A nanobody against an AtuA-like ferredoxin-fold protein

The nanobody covered a helical stretch of its target, an AtuA-like ferredoxin-fold domain-containing protein from Bacillota, along with the neighbouring strands. This surface offered small nonpolar side chains, a rim of glutamates and arginines, and exposed backbone.

Target sequence: MARVALRGYCQVRSGDKGDTLDLTVFAPNDGFYRALEEQLTPAAVLEHFRGLARGPAEVYPLPRVRGIKIVLRNALGGGGPASLRLDAQGKSLAAAMLRMTVEVPDEVLAATPFMRPPRAVLQAPGE

Starting nanobody: QVQLQESGGGLVQAGGSLRLSCAASGTISRNNLMGWYRQAPGKERELVASIVTNHITRYADSVKGRFTISRDNAKNTVYLQMNSLKPEDTAVYYCAVIEYPRYSAADYKEYWGQGTQVTVSS

Backbone model:
């Protein structure tokens, strides 16, 4: 088992409705999905986002798409129009989601490429 | 029905260490928080440390850097490593488990241990 952040392995998409923010975490394969489903519990999400979001956390598995839907009620605060607050807070909460860590079996992690490769843009073939 | 059994309390000299353990028996959902609270004579019960899964932790400011909470999910057991103990740490230490509904962290059930005495002498 190795503990890794979701960043570089999972994709996160955000959406909104009123003062509610939805985050969906997509696993890159079945083994990683099982780690997310087991470890991204409402209690874990609640404690991870304490101080960033106000309302209770809800967590729903979406196995057909290897996704975990996270609903943060009363996530948006502060002044200004709701759409402006949601966009700024949504990006911040998605970044915070990617900082969550999970334990992944070594064999699953070995089979899961890291999605942010080094910048080798000037490396020519056969140089 | 969840029952909690603390162990590891006792008498220790200031600067010493103790390790508390709390085993939860019965069926407990994976969606839980485990923690330690303490109550000194004449004081209100206060949070010492809490843990969700095996890595999301919180500590009271008064114990941060000296105490470490950990858990073994396979054994449903939570631990508190207490280092650099001070007389002010003298209290009854209670294990607690908060069990949440499957899909939400809203409604919850609390389970408490009977407590274990920790006494830190000068």
């Amino acid at each position: 088992m190795a503990r890794v952040a979701l960043r570089g392995y999972c994709q996160v998409r955000s959406g909104d409705k009123g003062d509610t923010l939805d985050l969906t975490v997509f696993a890159p394969n079945d083994g990683f999905y099982r780690a997310l489903e087991e470890q991204l519990t409402p209690a874990a999400v609640l404690e991870h986002f304490r101080g960033l979001a106000r309302g209770p956390a809800e967590v729903y598995p979406l196995p057909r798409v290897r996704g975990i839907k996270i609903v943060l009620r009363n996530a948006l605060g502060g002044g200004g129009p709701a759409s402006l607050r949601l966009d700024a807070q949504g990006k911040s909460l998605a970044a915070a989601m990617l900082r969550m860590t999970v334990e992944v079996p070594d064999e699953v992690l070995a089979a899961t490429p890291f999605m942010r490769p080094p910048r080798a843009v000037l490396q020519a073939p056969g140089e | 029905q969840v029952q909690l059994q603390e162990s590891g309390g006792g008498l220790v000299q200031a600067g010493g260490s103790l390790r508390l353990s709390c085993a939860a028996s019965g069926t407990i959902s994976r969606n839980n928080l485990m923690g330690w609270y303490r109550q000194a004579p004449g004081k209100e019960r206060e949070l010492v440390a809490s843990i969700v899964t095996n890595h999301i932790t919180r500590y009271a400011d008064s114990v941060k850097g000296r105490f470490t909470i950990s858990r073994d999910n396979a054994k449903n057991t939570v631990y508190l490593q207490m280092n650099s103990l001070k007389p002010e740490d003298t209290a009854v230490y209670y294990c607690a488990v908060i069990e949440y509904p499957r899909y939400s962290a809203a409604d919850y059930k609390e389970y408490w241990g009977q407590g274990t005495q920790v006494t830190v002498s000068s």

Numbering runs sequentially along each chain and follows no antibody scheme. At the outset, all three CDR loops gathered around the target helix carrying Pro42 to Glu47, and CDR3 also reached the strand at target Ala57 and Val59. All structures and effects were computed, and none was measured experimentally. Each candidate was made from and compared with the best design so far, called the parent.

(1) The first candidate was Ile56Ala/Tyr100Leu. Ile56 in CDR2 had rested against target Ala44 and Glu47, and Tyr100 in CDR3 against target Ala43 and Leu46. The pair reduced predicted binding and was dropped. The complex could not be modelled reliably. Smaller side chains probably covered the helix less well, but the loss could not be assigned to either mutation.

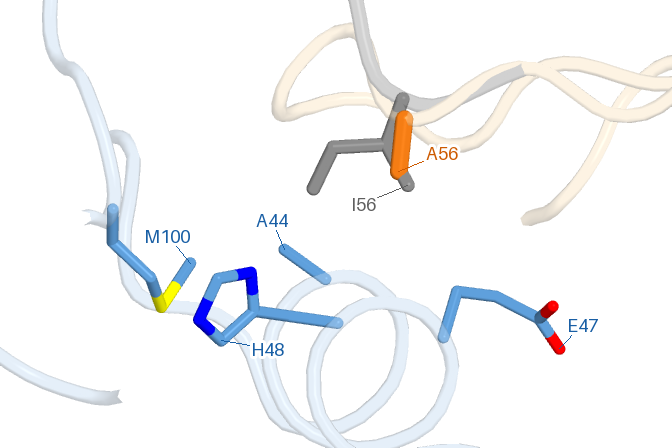
Ile56Ala is overlaid on the parent's pose near target Ala44, Glu47, His48 and Met100, with the old side chain gray, the new one orange and target residues blue. Here and below, any dashes link polar atoms that lie close in one sampled model; the description keeps to bonds found in a majority of the models.

(2) Leu33Phe changed a CDR1 residue that lay against target Glu47. The computed effect on binding was unfavorable, so leucine stayed. No dependable pose emerged, though a rigid aromatic ring may have been too bulky beside the helix.

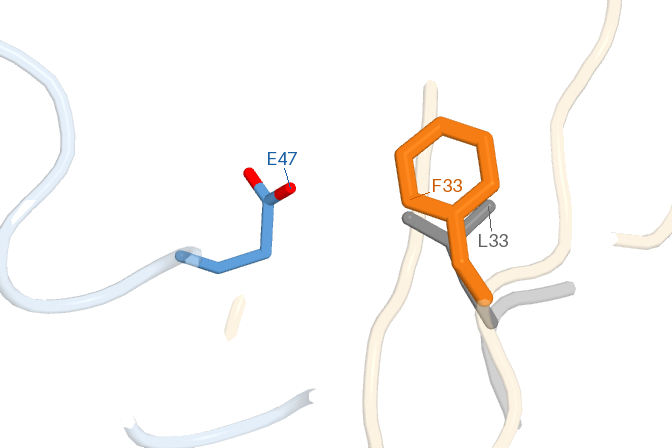
Leu33Phe is shown beside target Glu47.

(3) Asn32Tyr altered the adjacent CDR1 position, which only grazed target Ala43. Predicted binding was on par with that of the parent, which was retained. Tyrosine made the same glancing contact, while binder His55 lost its hydrogen bond to target Thr101. The ring apparently found little to engage.

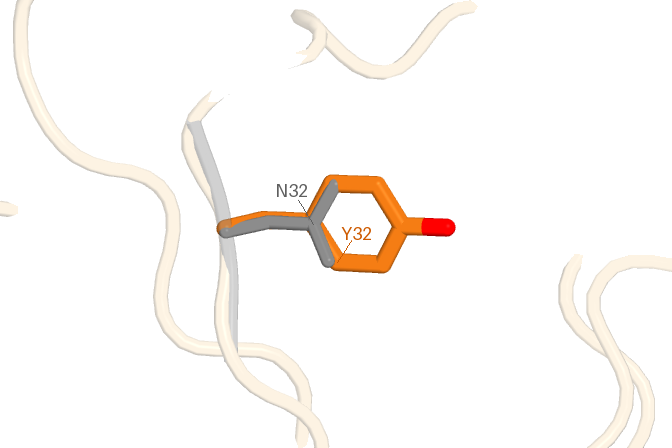
Asn32Tyr is shown with no target residue close enough to draw.

(4) Ala105Ser added a hydroxyl in CDR3, where alanine had touched target Pro42 and Leu46 and paired its backbone with that of target Ala57. In predicted binding this was an improvement, and the candidate became the parent. Serine kept the pairing and added a hydrogen bond to the Ala57 backbone. That bond plausibly outweighed the loss of alanine's packing and of contacts from binder Arg30 and Tyr103 to target Glu38 and Tyr60, respectively.

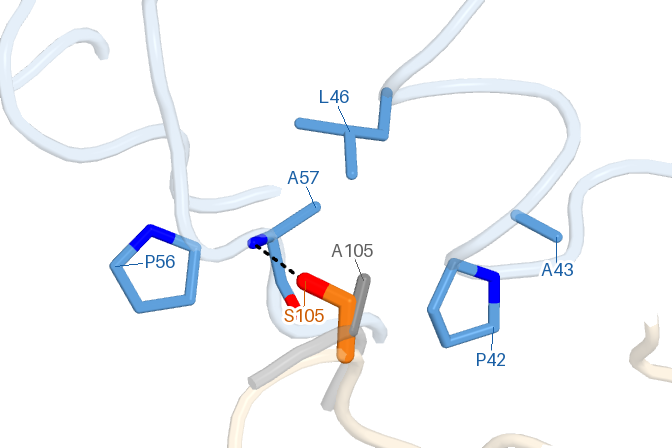
Ala105Ser is shown among target Pro42, Ala43, Leu46, Pro56 and Ala57.

(5) Tyr100Gln replaced the ring lying on target Ala43. Taken alone, this mutation was expected to make binding far weaker, and it was discarded. The binder could not be placed with confidence. A flexible polar amide was probably a poor substitute for a broad aromatic face over the alanine methyl group.

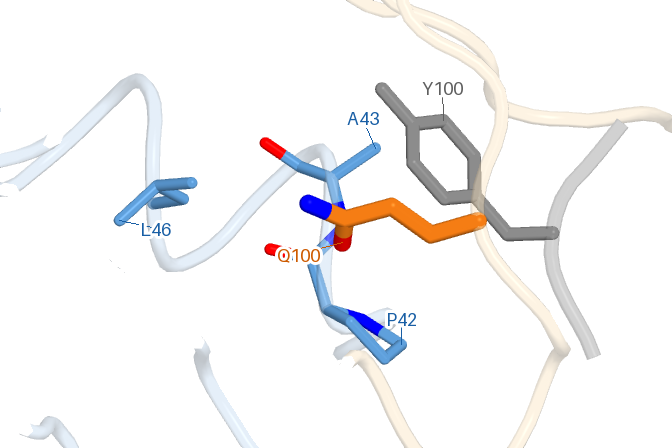
Tyr100Gln is shown with target Pro42, Ala43 and Leu46.

(6) Arg58Ser removed a CDR2 arginine that lay against the like-charged target Arg50. It did essentially nothing to predicted binding and was not kept. Serine hydrogen-bonded to target Glu47, as did binder Ser50, while binder Leu47 met target Arg50 and binder Ile56 met target His48. One set of contacts seemed to have been traded for another of similar worth.

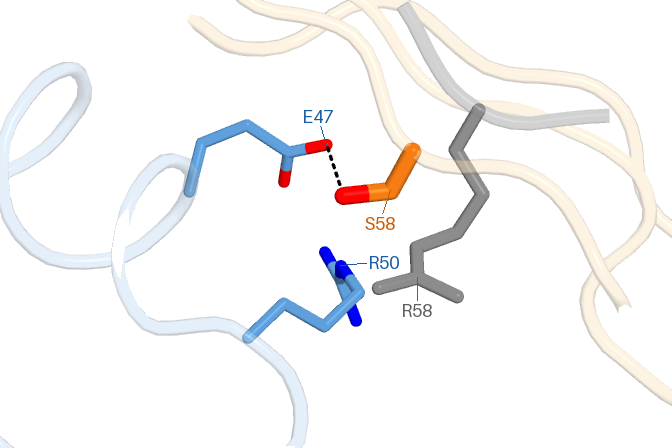
Arg58Ser is shown with target Glu47 and Arg50.

(7) His55Arg/Ser104Ile changed two loops. His55 had leaned on and hydrogen-bonded to target Arg3, and Ser104 had brushed target Pro42, Ala57 and Glu58. The modelled effect on binding was strongly unfavorable, and the parent stood. Without a reliable pose, either mutation could have been responsible: arginine might have repelled target Arg3, or branched isoleucine might have crowded the backbone pairing.

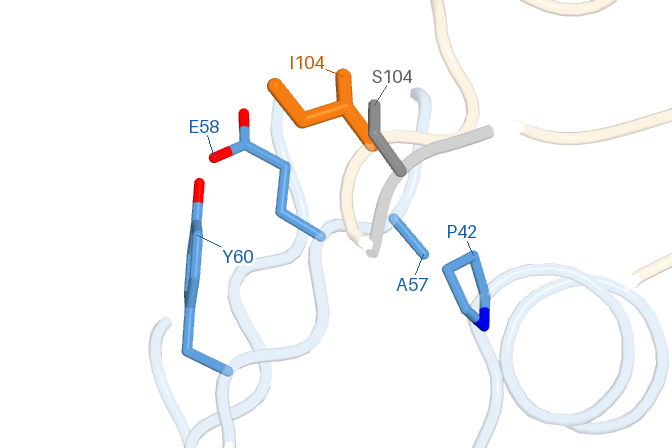
Ser104Ile is shown with target Pro42, Ala57, Glu58 and Tyr60.

(8) Tyr103Trp/Ala106Tyr enlarged two CDR3 residues. Tyr103 had paired its backbone with target Val59 and touched target Pro61, while Ala106 had touched target Pro56. Predicted binding was stronger than the parent's, and both mutations were carried forward. Trp103 kept the old contacts and added packing against target Val59. Tyr106 kept target Pro56 and also lay along target Glu58, hydrogen-bonding to it. Binder Ser104 and Ser105 gained contact with target Glu58 and Leu46, respectively. The larger rings probably covered the strand more fully, although their separate contributions were not tested.

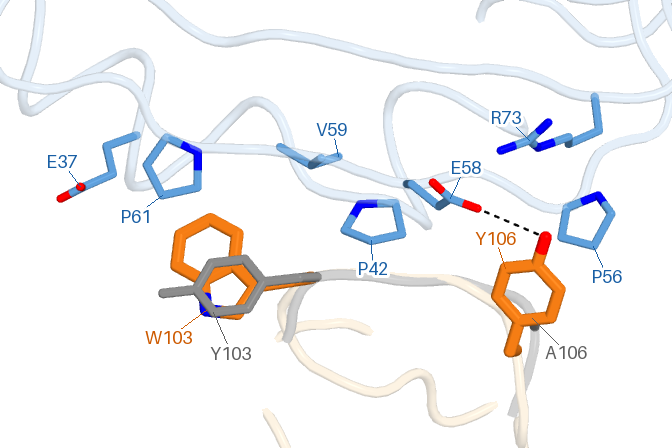
Tyr103Trp/Ala106Tyr is shown with target Glu37, Pro42, Pro56, Glu58, Val59, Pro61 and Arg73.

(9) Leu33Tyr/Tyr100Arg replaced a leucine now only skimming target Glu47 and the tyrosine covering target Ala43 and Leu46. For predicted binding it was a large step backward, and it was set aside. There was no trustworthy pose, but the result agreed with the earlier single mutations that put a ring at binder position 33 or removed one at 100.

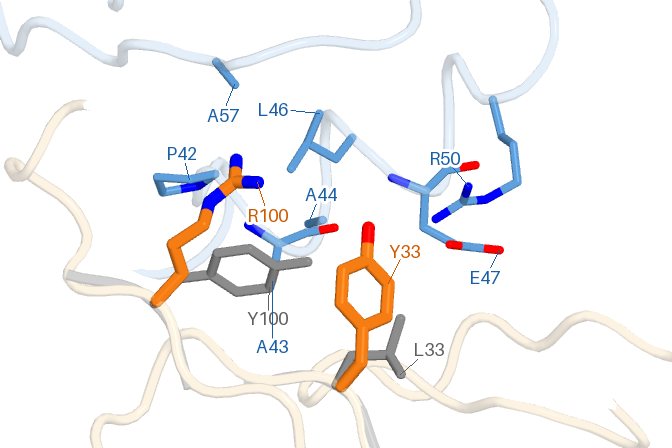
Leu33Tyr/Tyr100Arg is overlaid on the parent's pose near target Pro42, Ala43, Ala44, Leu46, Glu47, Arg50 and Ala57.

(10) Arg30Ser/Tyr100His changed the CDR1 arginine salt-bridged to target Glu38 and the tyrosine on target Ala43 and Leu46. This candidate was expected to bind far less tightly than the parent and was dropped. Ser30 merely skimmed target Thr41, and His100 scarcely reached target Ala43. Binder His55 lost its hydrogen bond to target Arg3, and binder Ser105 its contact with target Leu46. Both the missing salt bridge and the smaller, more polar ring may have contributed.

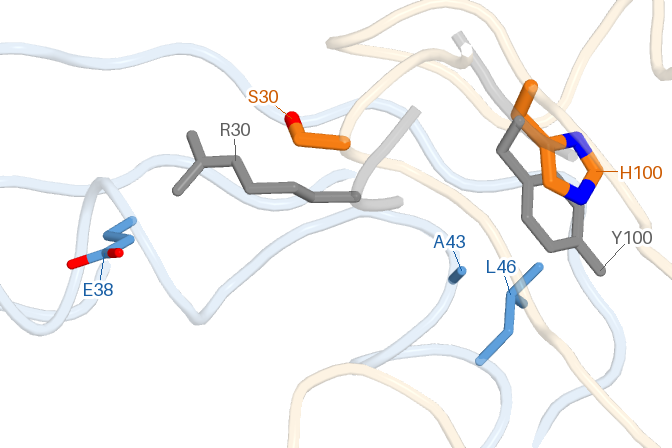
Arg30Ser/Tyr100His is shown with target Glu38, Ala43 and Leu46.

(11) Val52Ile/Tyr100Asn altered the CDR2 valine seated on target Ala43, Ala44 and Glu47, together with the tyrosine on target Ala43 and Leu46. The pair sharply reduced predicted binding and was not kept. No convincing pose was found. Loss of the tyrosine could have sufficed, so the effect of isoleucine remained unknown.

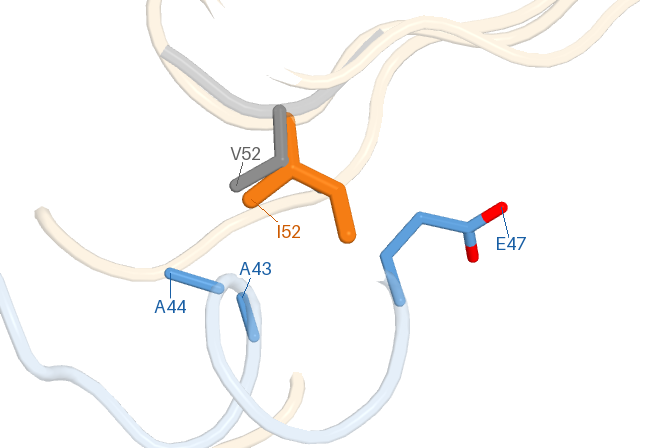
Val52Ile is overlaid on the parent's pose near target Ala43, Ala44 and Glu47.

(12) Tyr108Pro changed a CDR3 residue with no consistent target contact. The computed effect on binding was favorable, and this became the parent. Proline made no lasting contact either, but binder Arg58 gained a salt bridge to target Glu47, and binder Asn31 and Trp103 settled against target Pro42 and Glu37, respectively. Binder Asn31 lost its hydrogen bond to target Thr41, while binder Tyr100 and Ser104 eased away from target Leu46 and Glu58. Proline may have restrained the loop in a useful shape, though the contacts alone did not explain the gain.

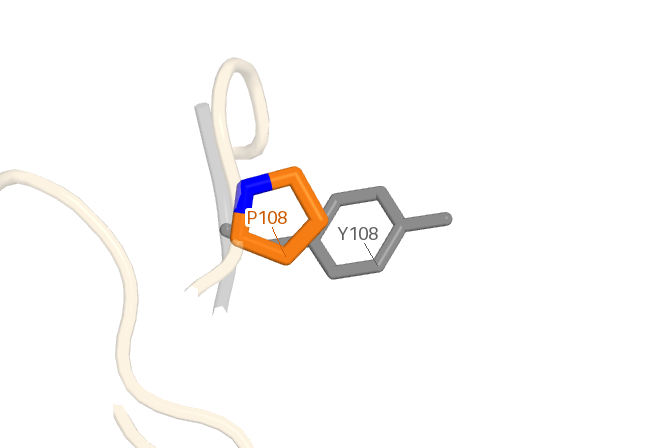
Tyr108Pro is shown with no target residue near enough to draw.

(13) Asn31Lys/Asn32Met replaced neighbours in CDR1. Asn31 had lain on target Thr41 and Pro42 and hydrogen-bonded to the backbone of target Ala43, which Asn32 only grazed. Predicted binding was far weaker than the parent's, so both asparagines stayed. Lys31 touched target Thr41 and formed a salt bridge with target Glu38, but lacked the backbone bond, and Met32 had no stable contact. Among other shifts, binder Arg58 lost its salt bridge. The new charge pair apparently could not replace a close fit at the helix, although neither mutation was isolated.

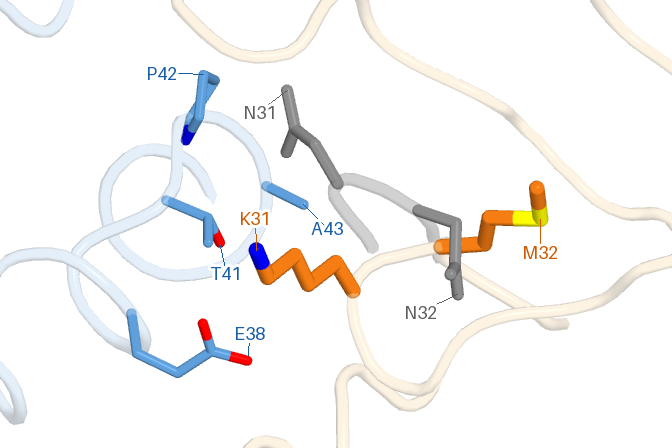
Asn31Lys/Asn32Met is shown with target Glu38, Thr41, Pro42 and Ala43.

(14) Arg58Glu reversed a charge that paired with target Glu47 and lay against target Arg50. In predicted binding it was a step backward, and arginine was retained. Glutamate formed a salt bridge to target Arg50 but sat close to the like-charged target Glu47, and binder Tyr106 gained a hydrogen bond to target Arg73. Since serine had been tolerated in an earlier parent, repulsion was a likelier cause than a strict need for arginine.

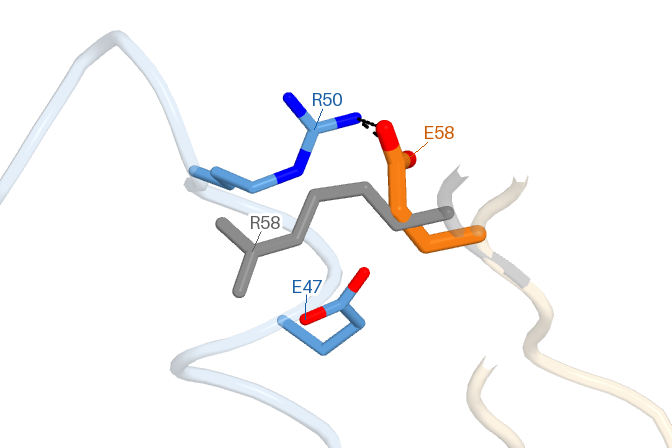
Arg58Glu is shown with target Glu47 and Arg50.

(15) Ser104Gly removed a side chain that lightly touched target Pro42, Ala57 and Glu58. On its own, it was expected to weaken binding greatly, and it was discarded. No reliable complex was obtained. Glycine may have loosened the backbone between binder Trp103 and Ser105, both of which paired with the target strand.

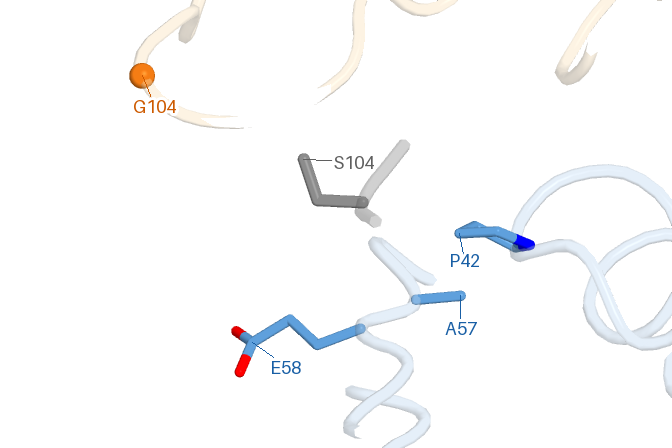
Ser104Gly is overlaid on the parent's pose near target Pro42, Ala57 and Glu58.

(16) Arg102Ala shortened a CDR3 residue that hydrogen-bonded to the backbone of target Glu37. It reduced predicted binding, and the parent stood. Alanine only brushed target Pro42, and binder Trp103 lost contact with target Glu37. Binder His55 exchanged its bond to target Arg3 for one to the target Thr101 backbone, and binder Tyr106 bonded to target Arg73. These gains seemingly did not compensate for losing arginine's long reach.

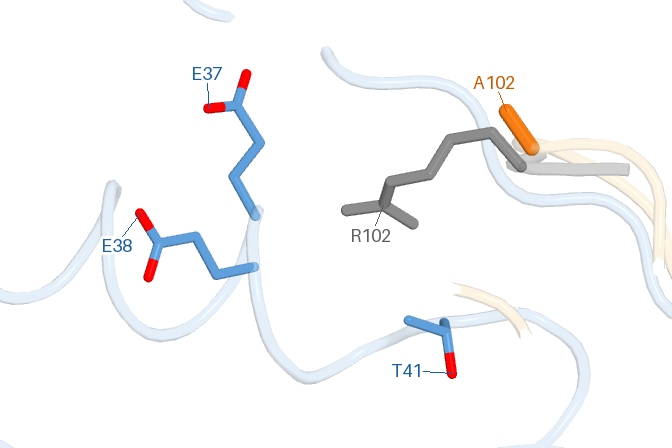
Arg102Ala is shown with target Glu37, Glu38 and Thr41.

(17) Asn32Asp/Arg102Lys changed the asparagine grazing target Ala43 and the arginine bonded to target Glu37. The modelled effect on binding was strongly unfavorable, and neither mutation was kept. Lys102 missed the backbone bond and just skimmed target Pro42, while Asp32 made no persistent contact. Despite gains at binder Ser50 and Ser104, binder Asn31 lost its hold on target Pro42 and Ala43, and binder Arg58 lost its salt bridge. Positive charge alone may not have replaced the guanidinium group, and aspartate may have disturbed CDR1.

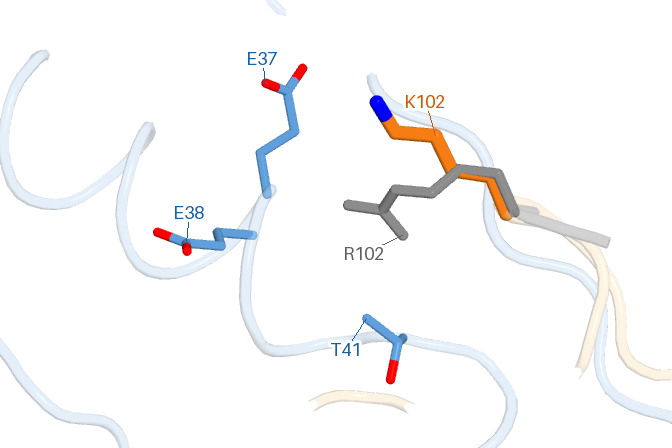
Arg102Lys is shown with target Glu37, Glu38 and Thr41.

The best design was candidate 12, carrying Tyr103Trp/Ala105Ser/Ala106Tyr/Tyr108Pro. Its interface was modelled with confidence, and its predicted binding was far better than that of the starting nanobody.

Final sequence: QVQLQESGGGLVQAGGSLRLSCAASGTISRNNLMGWYRQAPGKERELVASIVTNHITRYADSVKGRFTISRDNAKNTVYLQMNSLKPEDTAVYYCAVIEYPRWSSYDPKEYWGQGTQVTVSS

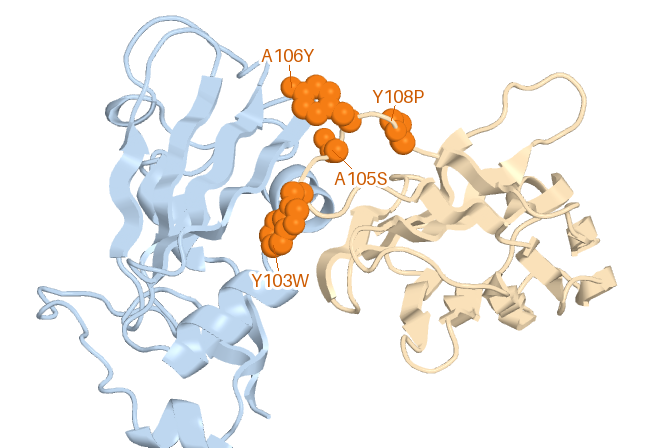
The final complex is shown with the target pale blue, the binder pale orange and the side chains that differ from the start as orange spheres.

Along the target strand, the predictions favored a CDR3 that paired its backbone with target Ala57 and Val59, with a hydrogen-bonding serine at binder position 105 and large aromatics, tested together, at 103 and 106. They also favored binder Ser104 and Pro108, probably for loop shape, and Arg102 to reach the backbone of target Glu37.

At the helix, they favored binder Tyr100 over target Ala43, as every candidate that replaced it fared worse. The best design also kept aliphatic side chains at binder positions 33, 52 and 56, the Asn31 amide on the helix backbone, and Arg30 and His55 facing target Glu38 and Arg3, although most of these were tested only in paired mutations. The predictions argued against aromatic bulk at binder position 33, negative charge at 58, truncation at 102 and glycine at 104.